# Designing an antibody against the toxin RelE

An isoleucine sits on a loop of the addiction module toxin RelE from Weissella, presenting a greasy side chain among polar neighbours. To one side lies an acidic loop, and to the other the end of the C-terminal helix. Our binder, an antibody Fv, spans all three.

Target: MTNSGLAWLKEAVSDYKKLDGSQKVQVDKGLEKIKNDPYNAGKPLAGNLITLREIKMKRLGLRIIFMPTDEGPIVAEIIVIGKRSDDLAFKQAARRINF

Starting design: VH: EVQLVESGGGLVQPGGSLRLSCAASGFTRGVENMHWVRQAPGKGLEWVAGIFRAAGKTYYADSVKGRFTISADTSKNTAYLQMNSLRAEDTAVYYCARLPRRGGNYFAYWGQGTLVTVSS VL: DIQMTQSPSSLSASVGDRVTITCRASQFVDSFFLAWYQQKPGKAPKLLIYGASNLQSGVPSRFSGSGSGTDFTLTISSLQPEDFATYYCQQSYNLPWTFGQGTKVEIK

Predicted starting complex, target first:
Amino acid sequence: MTNSGLAWLKEAVSDYKKLDGSQKVQVDKGLEKIKNDPYNAGKPLAGNLITLREIKMKRLGLRIIFMPTDEGPIVAEIIVIGKRSDDLAFKQAARRINF
Amino acid sequence: EVQLVESGGGLVQPGGSLRLSCAASGFTRGVENMHWVRQAPGKGLEWVAGIFRAAGKTYYADSVKGRFTISADTSKNTAYLQMNSLRAEDTAVYYCARLPRRGGNYFAYWGQGTLVTVSS
Amino acid sequence: DIQMTQSPSSLSASVGDRVTITCRASQFVDSFFLAWYQQKPGKAPKLLIYGASNLQSGVPSRFSGSGSGTDFTLTISSLQPEDFATYYCQQSYNLPWTFGQGTKVEIK
């Protein structure tokens, strides 16, 4: 499997693998938006996460947190796929972007 | 190889204006994530302004807000710092600095600096 | 604003000495947003440590970083002549991003 437009943190791959099939379908649609236009997909984050953006999947209670990049064929890095209902995804993102 | 080269420094009178340039190479889409950090003679480092492209916003230190404007021209692969209403305390070496290509809120790349002197 | 205060402001040490520089934040800084830079006279700063403890590529292994919360430390395990420089910590946890005032390291 090659996704030449996206890079993945190890933890984000694990996040994705935990999803059920219907969740994967919707997350994949979000990932396609990121690949096509990473600087306009979703909404920007604030504070210590100001270099990151998120796509919310309201019906599923999920969000994708990602970072647009400047690395040629890689246009974004997937940081977290997590629940929307609390700050956990944001805390995970903060921990992960410095590794 | 990543390289950042500042230019446009010089001597200017108080109340004057100056535009600094930061020419970038080795980035494909990077000039819209550029920052300026300054260092007054014999003093420490001060973050001045930055473009956060993911946020679509620019941010400024309080000491320069309203007087300085950061911008980027992707066709020339160059970032700018327009400095207006200059004061003696703006005298410093101005560095452009860049976040890493992937991840991190730290300055992985720096230019050589350009000196701005604000004096009568 | 988060103020970063370094200690000491300057020090002199001999080649081979262990050198420790501290950085204290005025409020909580998640360690992942703490960096250290080295600056030699007449040169631009150079990144040494990111995320409080991660060594930047090309930086000698004698440099290390540690700490969390408000207290952070840069250690040079065996000072070398080329380590004469000023060292800065920096937080990127909250805007405005701020640097410590610097620690000048001089070789005896």

Numbering runs sequentially along each chain, and binder residues are marked heavy or light. Nothing here is measured: the structures are predicted, and every effect on binding is a judgement computed from them. Each trial modifies the incumbent, the best design so far, and is compared with it.

## Trial 1: heavy T28D

Heavy T28, in CDR-H1, hydrogen bonds to the backbone of target D70. With aspartate here, the design scores level with the incumbent, which stays. The new side chain bonds to the backbone of target G72 instead, so one polar contact seems simply to replace another.

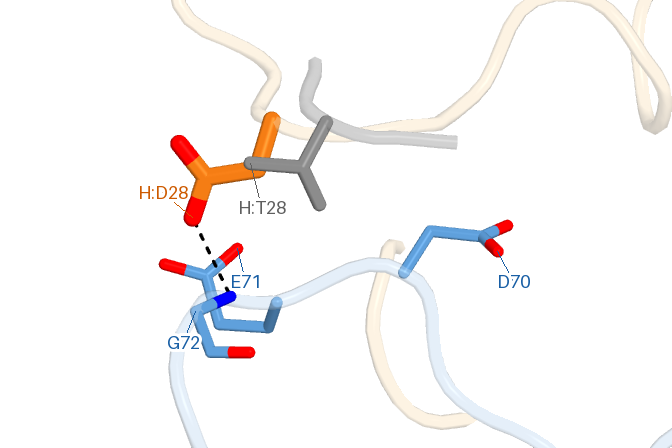
Heavy T28D beside target D70, E71 and G72, with the old side chain gray, the new one orange and target residues blue. These views use one predicted model apiece and draw its polar contacts as dashes; some don't hold up in repeat predictions, and the text doesn't count them.

## Trial 2: heavy R102N

In CDR-H3, heavy R102 lies against target E71 and forms salt bridges with it and with E77. The asparagine variant scores about the same and is not kept. It only grazes the target, but heavy R101 picks up a salt bridge to E71, which may compensate.

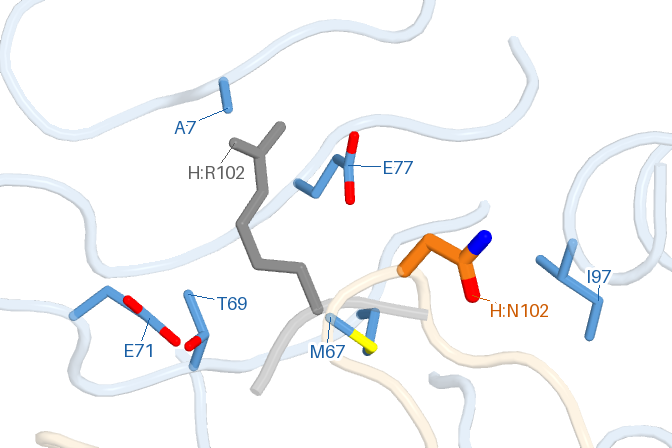
Heavy R102N with target M67, E71, E77 and I97.

## Trial 3: heavy E32P and heavy N33Q

Both positions lie in CDR-H1. Heavy E32 has no stable contact, and heavy N33 brushes target Y39 and D70. The pair scores above the incumbent and replaces it.

The proline sits lightly against target Y39, P68 and D70, while the glutamine makes no lasting contact. Salt bridges rearrange: heavy R53 takes over target D70 from heavy R98, and heavy R101 takes over E71 from heavy R102. Removing a negative charge near this acidic loop could help, as could stiffening CDR-H1, but the trial cannot apportion credit between the changes.

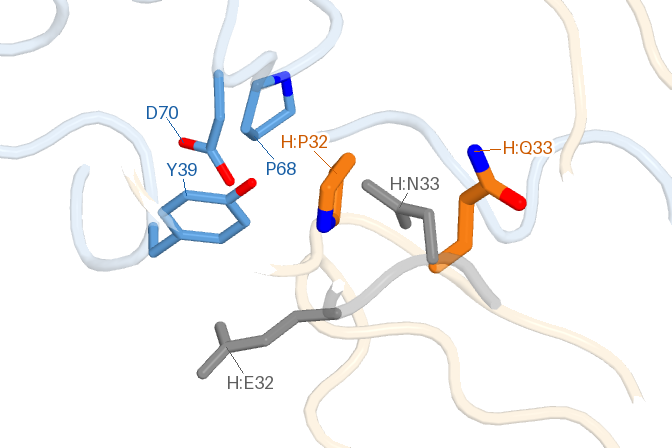
Heavy E32P and N33Q near target Y39, P68 and D70, with the old binder laid onto the new pose.

## Trial 4: heavy G104I

Heavy G104, in CDR-H3, makes a backbone-to-backbone hydrogen bond with target I97. Isoleucine scores far below the incumbent and is dropped. It rests against target I97 and N98, but the backbone bond disappears, as do neighbouring contacts with N98. Glycine probably permits a close approach or a loop shape that a branched side chain cannot.

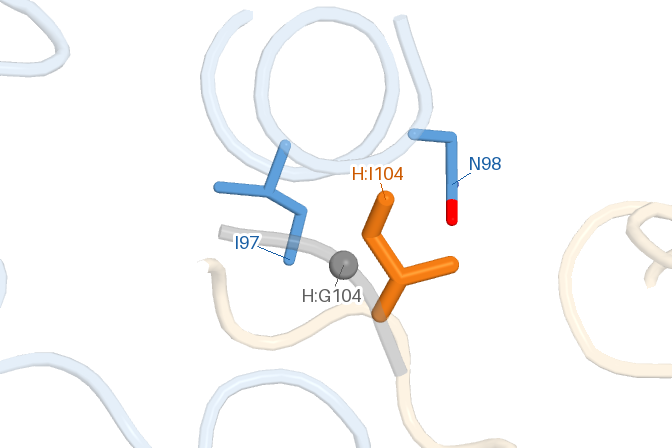
Heavy G104I with target I97 and N98.

## Trial 5: heavy L99G and light S92T

Heavy L99, in CDR-H3, grazes target T51, and light S92, in CDR-L3, grazes target N48. Together the changes score below the incumbent and are discarded. The glycine loses touch with the target, while the threonine remains marginal. CDR-H3 actually gains hydrogen bonds, so the contacts do not explain the decline, and neither change can be singled out.

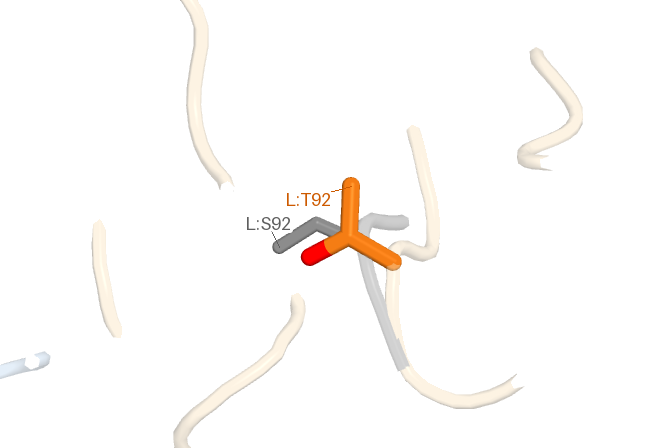
Light S92T, with no target residue near enough to draw.

## Trial 6: light F32N

Light F32, in CDR-L1, leans on target R95 and N98 at the end of the helix. Asparagine scores above it, giving a new incumbent. The residue now hydrogen bonds to the backbone of target A94 and, through its own backbone, to N98. Light F33 also settles against target I97. Helix ends expose backbone carbonyls, which plausibly suit a small amide better than an aromatic ring.

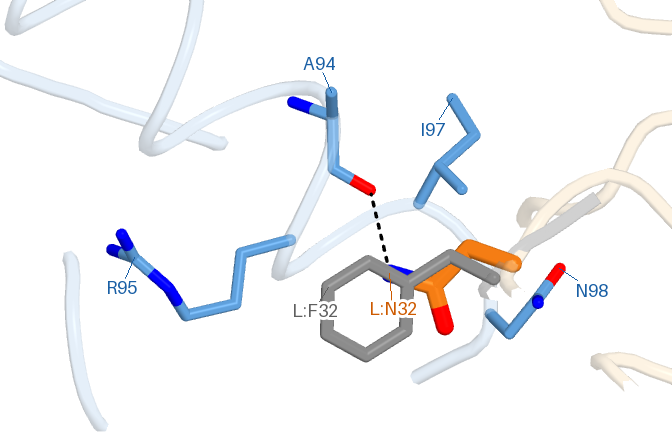
Light F32N with target A94, R95, I97 and N98.

## Trial 7: heavy F52L and heavy Y59F

In the CDR-H2 region, heavy F52 and heavy Y59 both contact target I50, the loop isoleucine, and F52 also reaches T51. The variant scores on a par with the incumbent, which remains. Leucine keeps the I50 contact, whereas the new phenylalanine at heavy 59 has no steady partner. A nonpolar side chain at heavy 52 may be enough to cover I50.

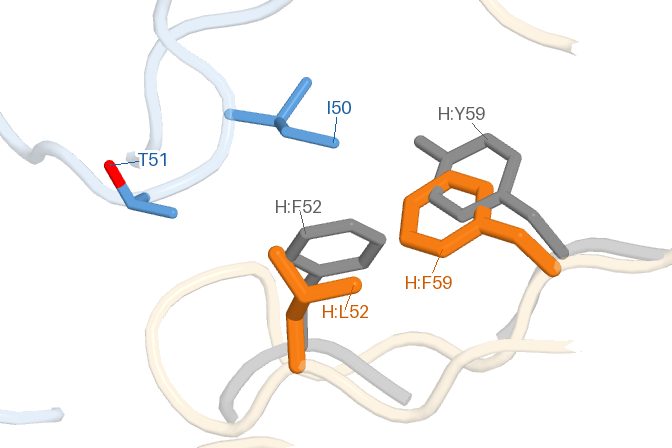
Heavy F52L and Y59F with target I50 and T51.

## Trial 8: heavy N105L

Heavy N105, in CDR-H3, hydrogen bonds to the backbone of target N48. With leucine the design scores below the incumbent, so asparagine stays. Leucine touches N48 without bonding to it. Heavy R102 also loses its salt bridge to target E77, and the light chain loses contacts with A94 and I97. The side chain may fit poorly enough to displace its neighbours.

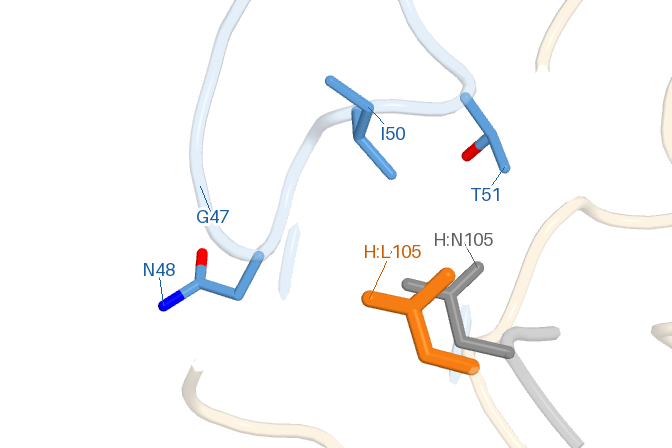
Heavy N105L with target G47, N48, I50 and T51.

## Trial 9: heavy Y59F and light F33W

Heavy Y59 rests on target I50, while light F33, in CDR-L1, nestles among target N48, A94 and I97. This combination scores below the incumbent and is set aside. Heavy F59 still meets I50, and the tryptophan extends to target L49 and N98, but light N32 loses its hydrogen bonds to A94 and N98. Crowding by the larger ring is a plausible cause, though the two changes are not separated.

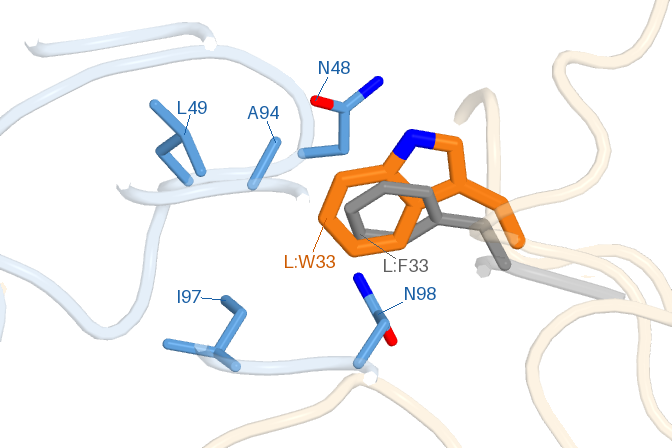
Light F33W with target N48, L49, A94, I97 and N98.

## Trial 10: heavy N105V

Here valine replaces heavy N105, whose hydrogen bond goes to the backbone of target N48. The result scores even with the incumbent and is not adopted. Valine lies against target I97, and its backbone bonds to N98. The N48 bond is therefore replaceable, and leucine's difficulty was probably its size or shape more than its hydrophobicity.

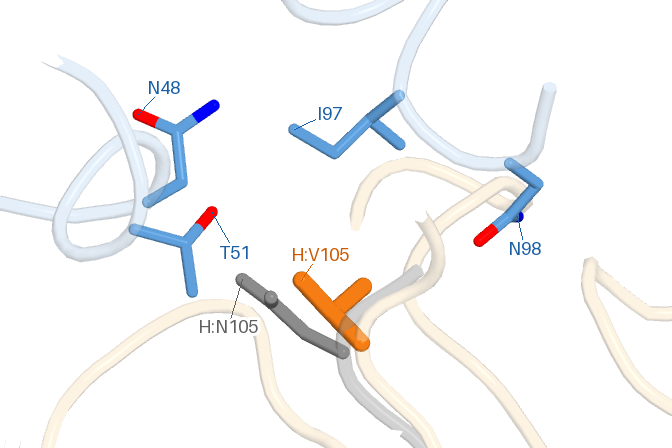
Heavy N105V with target N48, T51, I97 and N98.

## Trial 11: heavy F52S

The ring of heavy F52 covers target I50 and T51. Serine scores below it, and the incumbent holds. The hydroxyl bonds to the backbone of I50, but the ring's packing is gone, and heavy A55 also lets go of I50. A hydrogen bond appears to be poor payment for uncovering a hydrophobic side chain.

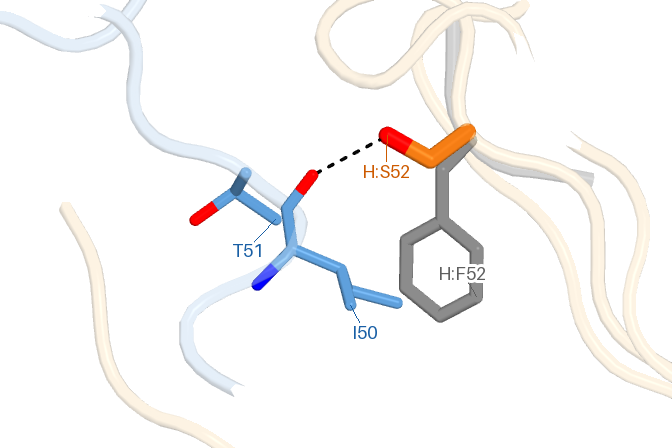
Heavy F52S with target I50 and T51.

## Trial 12: light S92F

Light S92 makes only glancing contact with target N48. Phenylalanine scores about the same, leaving the incumbent in place. The ring finds no lasting partner on the target, which suggests that this position is peripheral.

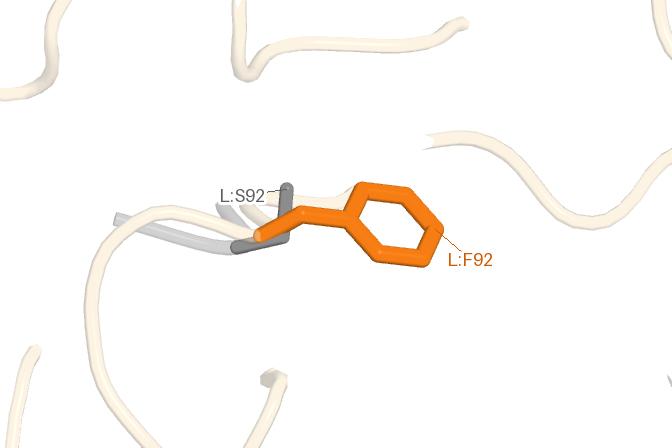
Light S92F, with no target residue within drawing range.

## Trial 13: heavy F52Y

This change adds a hydroxyl to heavy F52, the ring lying on target I50 and T51. It scores below the incumbent and is rejected. Tyrosine touches the same residues, so the contacts offer little explanation. Perhaps the hydroxyl is partly buried without a bonding partner.

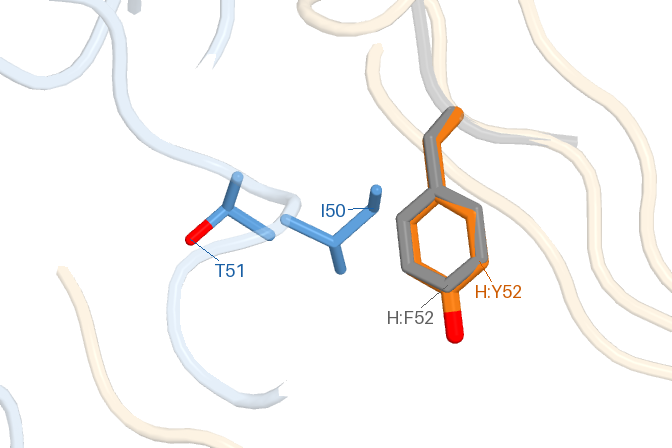
Heavy F52Y with target I50 and T51.

## Trial 14: heavy T28N

In the incumbent, heavy T28 touches target G72 and hydrogen bonds to the backbones of D70 and G72. Asparagine scores neither above nor below it and is not retained. It keeps the G72 contact without the hydrogen bonds, so these seem to contribute little, although a new salt bridge from heavy R101 to target E71 could mask their loss.

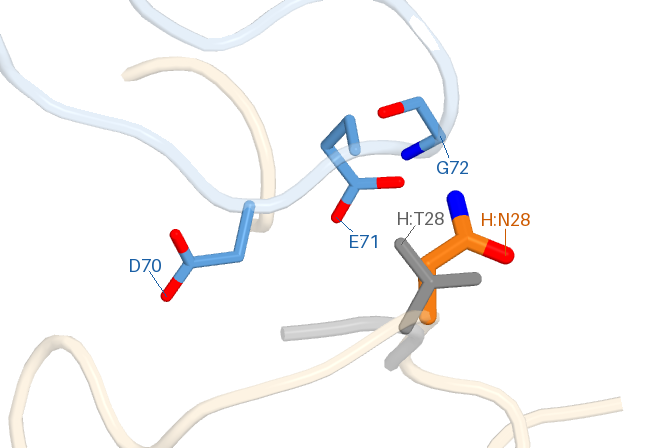
Heavy T28N with target D70, E71 and G72.

## Trial 15: light F33Y

Light F33 fits against target N48, A94 and I97. The tyrosine variant scores below the incumbent, which is kept. Tyrosine adds hydrogen bonds to N48 but gives up I97, and light N32 loses its bonds to target A94 and N98, as it did beside tryptophan. Enlarging this ring seems to pull its neighbour out of register with the helix end.

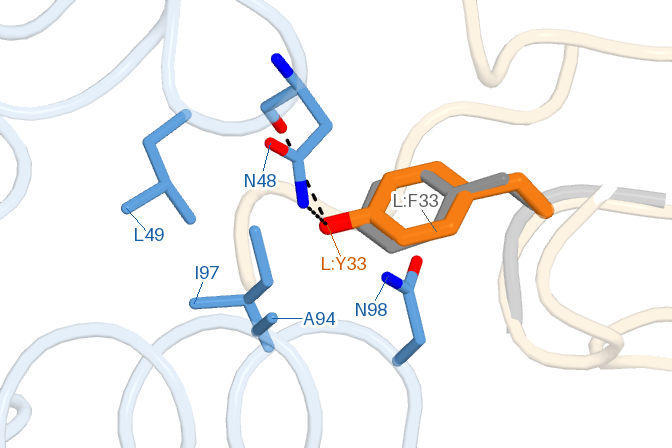
Light F33Y with target N48, L49, A94, I97 and N98.

## Trial 16: heavy G103D

Heavy G103, in CDR-H3, skims target M67, I97 and F99. Aspartate scores below glycine and goes no further. It gains hydrogen bonds involving target E77 and N98, but places its negative charge close to that of E77, and heavy G104 loses its backbone bond to I97. Repulsion and a reshaped loop are both likely costs.

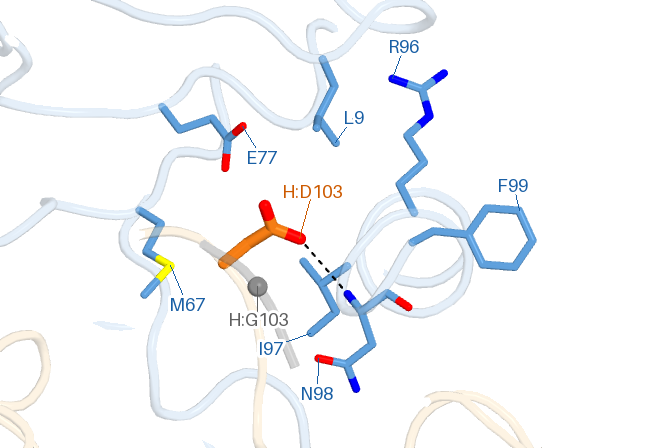
Heavy G103D with target M67, E77, I97, N98 and F99.

## Trial 17: heavy Q33N

Heavy Q33 has no stable contact with the target, and this change restores the starting asparagine. The design scores above the incumbent and succeeds it. Asparagine just reaches target T51, and heavy N105 gains a hydrogen bond to that residue. The shorter amide may leave CDR-H3 better placed. This also hints that the proline drove the gain in trial 3, though it was never tested alone on the starting design.

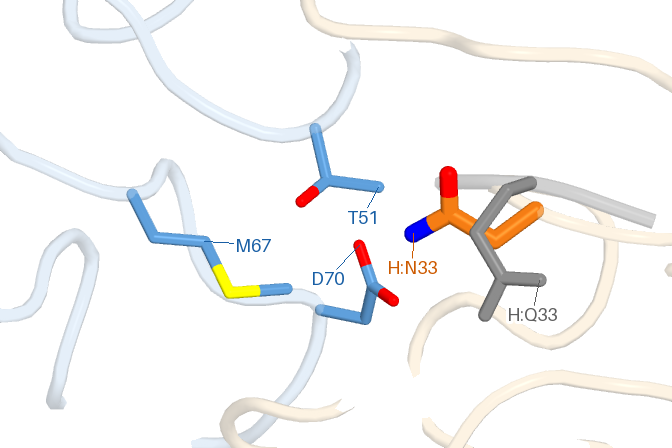
Heavy Q33N with target T51, M67 and D70.

## Trial 18: heavy F52N

Heavy F52 now contacts target I50 alone. With asparagine in its place, the design scores far below the incumbent, which stands. The amide touches I50 and bonds to its backbone, while heavy N105 loses target T51 and light F33 loses I97. As with serine and tyrosine, a polar group seems ill suited to this spot.

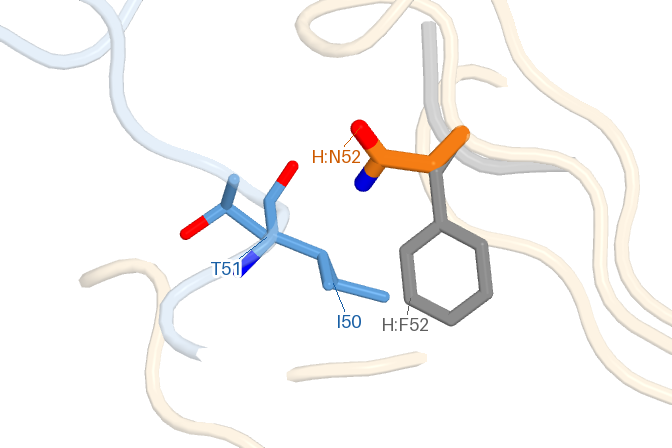
Heavy F52N with target I50 and T51.

## What this target wants

The best design is the incumbent from trial 17. It differs from the start only by heavy E32P and light F32N, yet scores far above it for predicted binding, with a confidently modelled interface.

Final design: VH: EVQLVESGGGLVQPGGSLRLSCAASGFTRGVPNMHWVRQAPGKGLEWVAGIFRAAGKTYYADSVKGRFTISADTSKNTAYLQMNSLRAEDTAVYYCARLPRRGGNYFAYWGQGTLVTVSS VL: DIQMTQSPSSLSASVGDRVTITCRASQFVDSNFLAWYQQKPGKAPKLLIYGASNLQSGVPSRFSGSGSGTDFTLTISSLQPEDFATYYCQQSYNLPWTFGQGTKVEIK

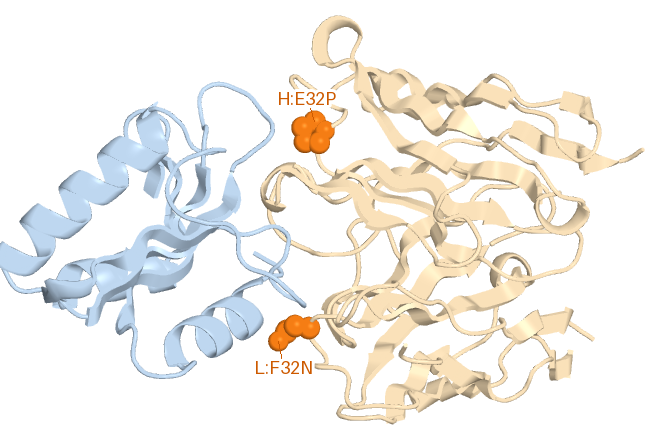
The final complex, with the target pale blue, the binder pale orange and side chains that differ from the start as orange spheres.

The predictions favor nonpolar cover for target I50: phenylalanine at heavy 52, with leucine tolerated alongside heavy Y59F. At the target's helix end, they favor a small amide at light 32 to bond with A94 and N98, beside a phenylalanine at light 33 that fits among N48, A94 and I97. They also favor glycines at heavy 103 and 104, where CDR-H3 approaches target I97, and a compact side chain at heavy 105.

Near target D70 and T51, the preferred CDR-H1 has proline at heavy 32 and asparagine at heavy 33. Heavy R98 and R102 pair with target D70 and E77, although R102 appeared replaceable in the starting design. Heavy 28 and light 92 look tolerant.

The changes to avoid, by these predictions, are polar groups at heavy 52, larger rings at light 33, bulk at heavy 104, leucine at heavy 105 and negative charge beside target E77. Added contacts seldom pay here when they disturb the fit of neighbouring residues.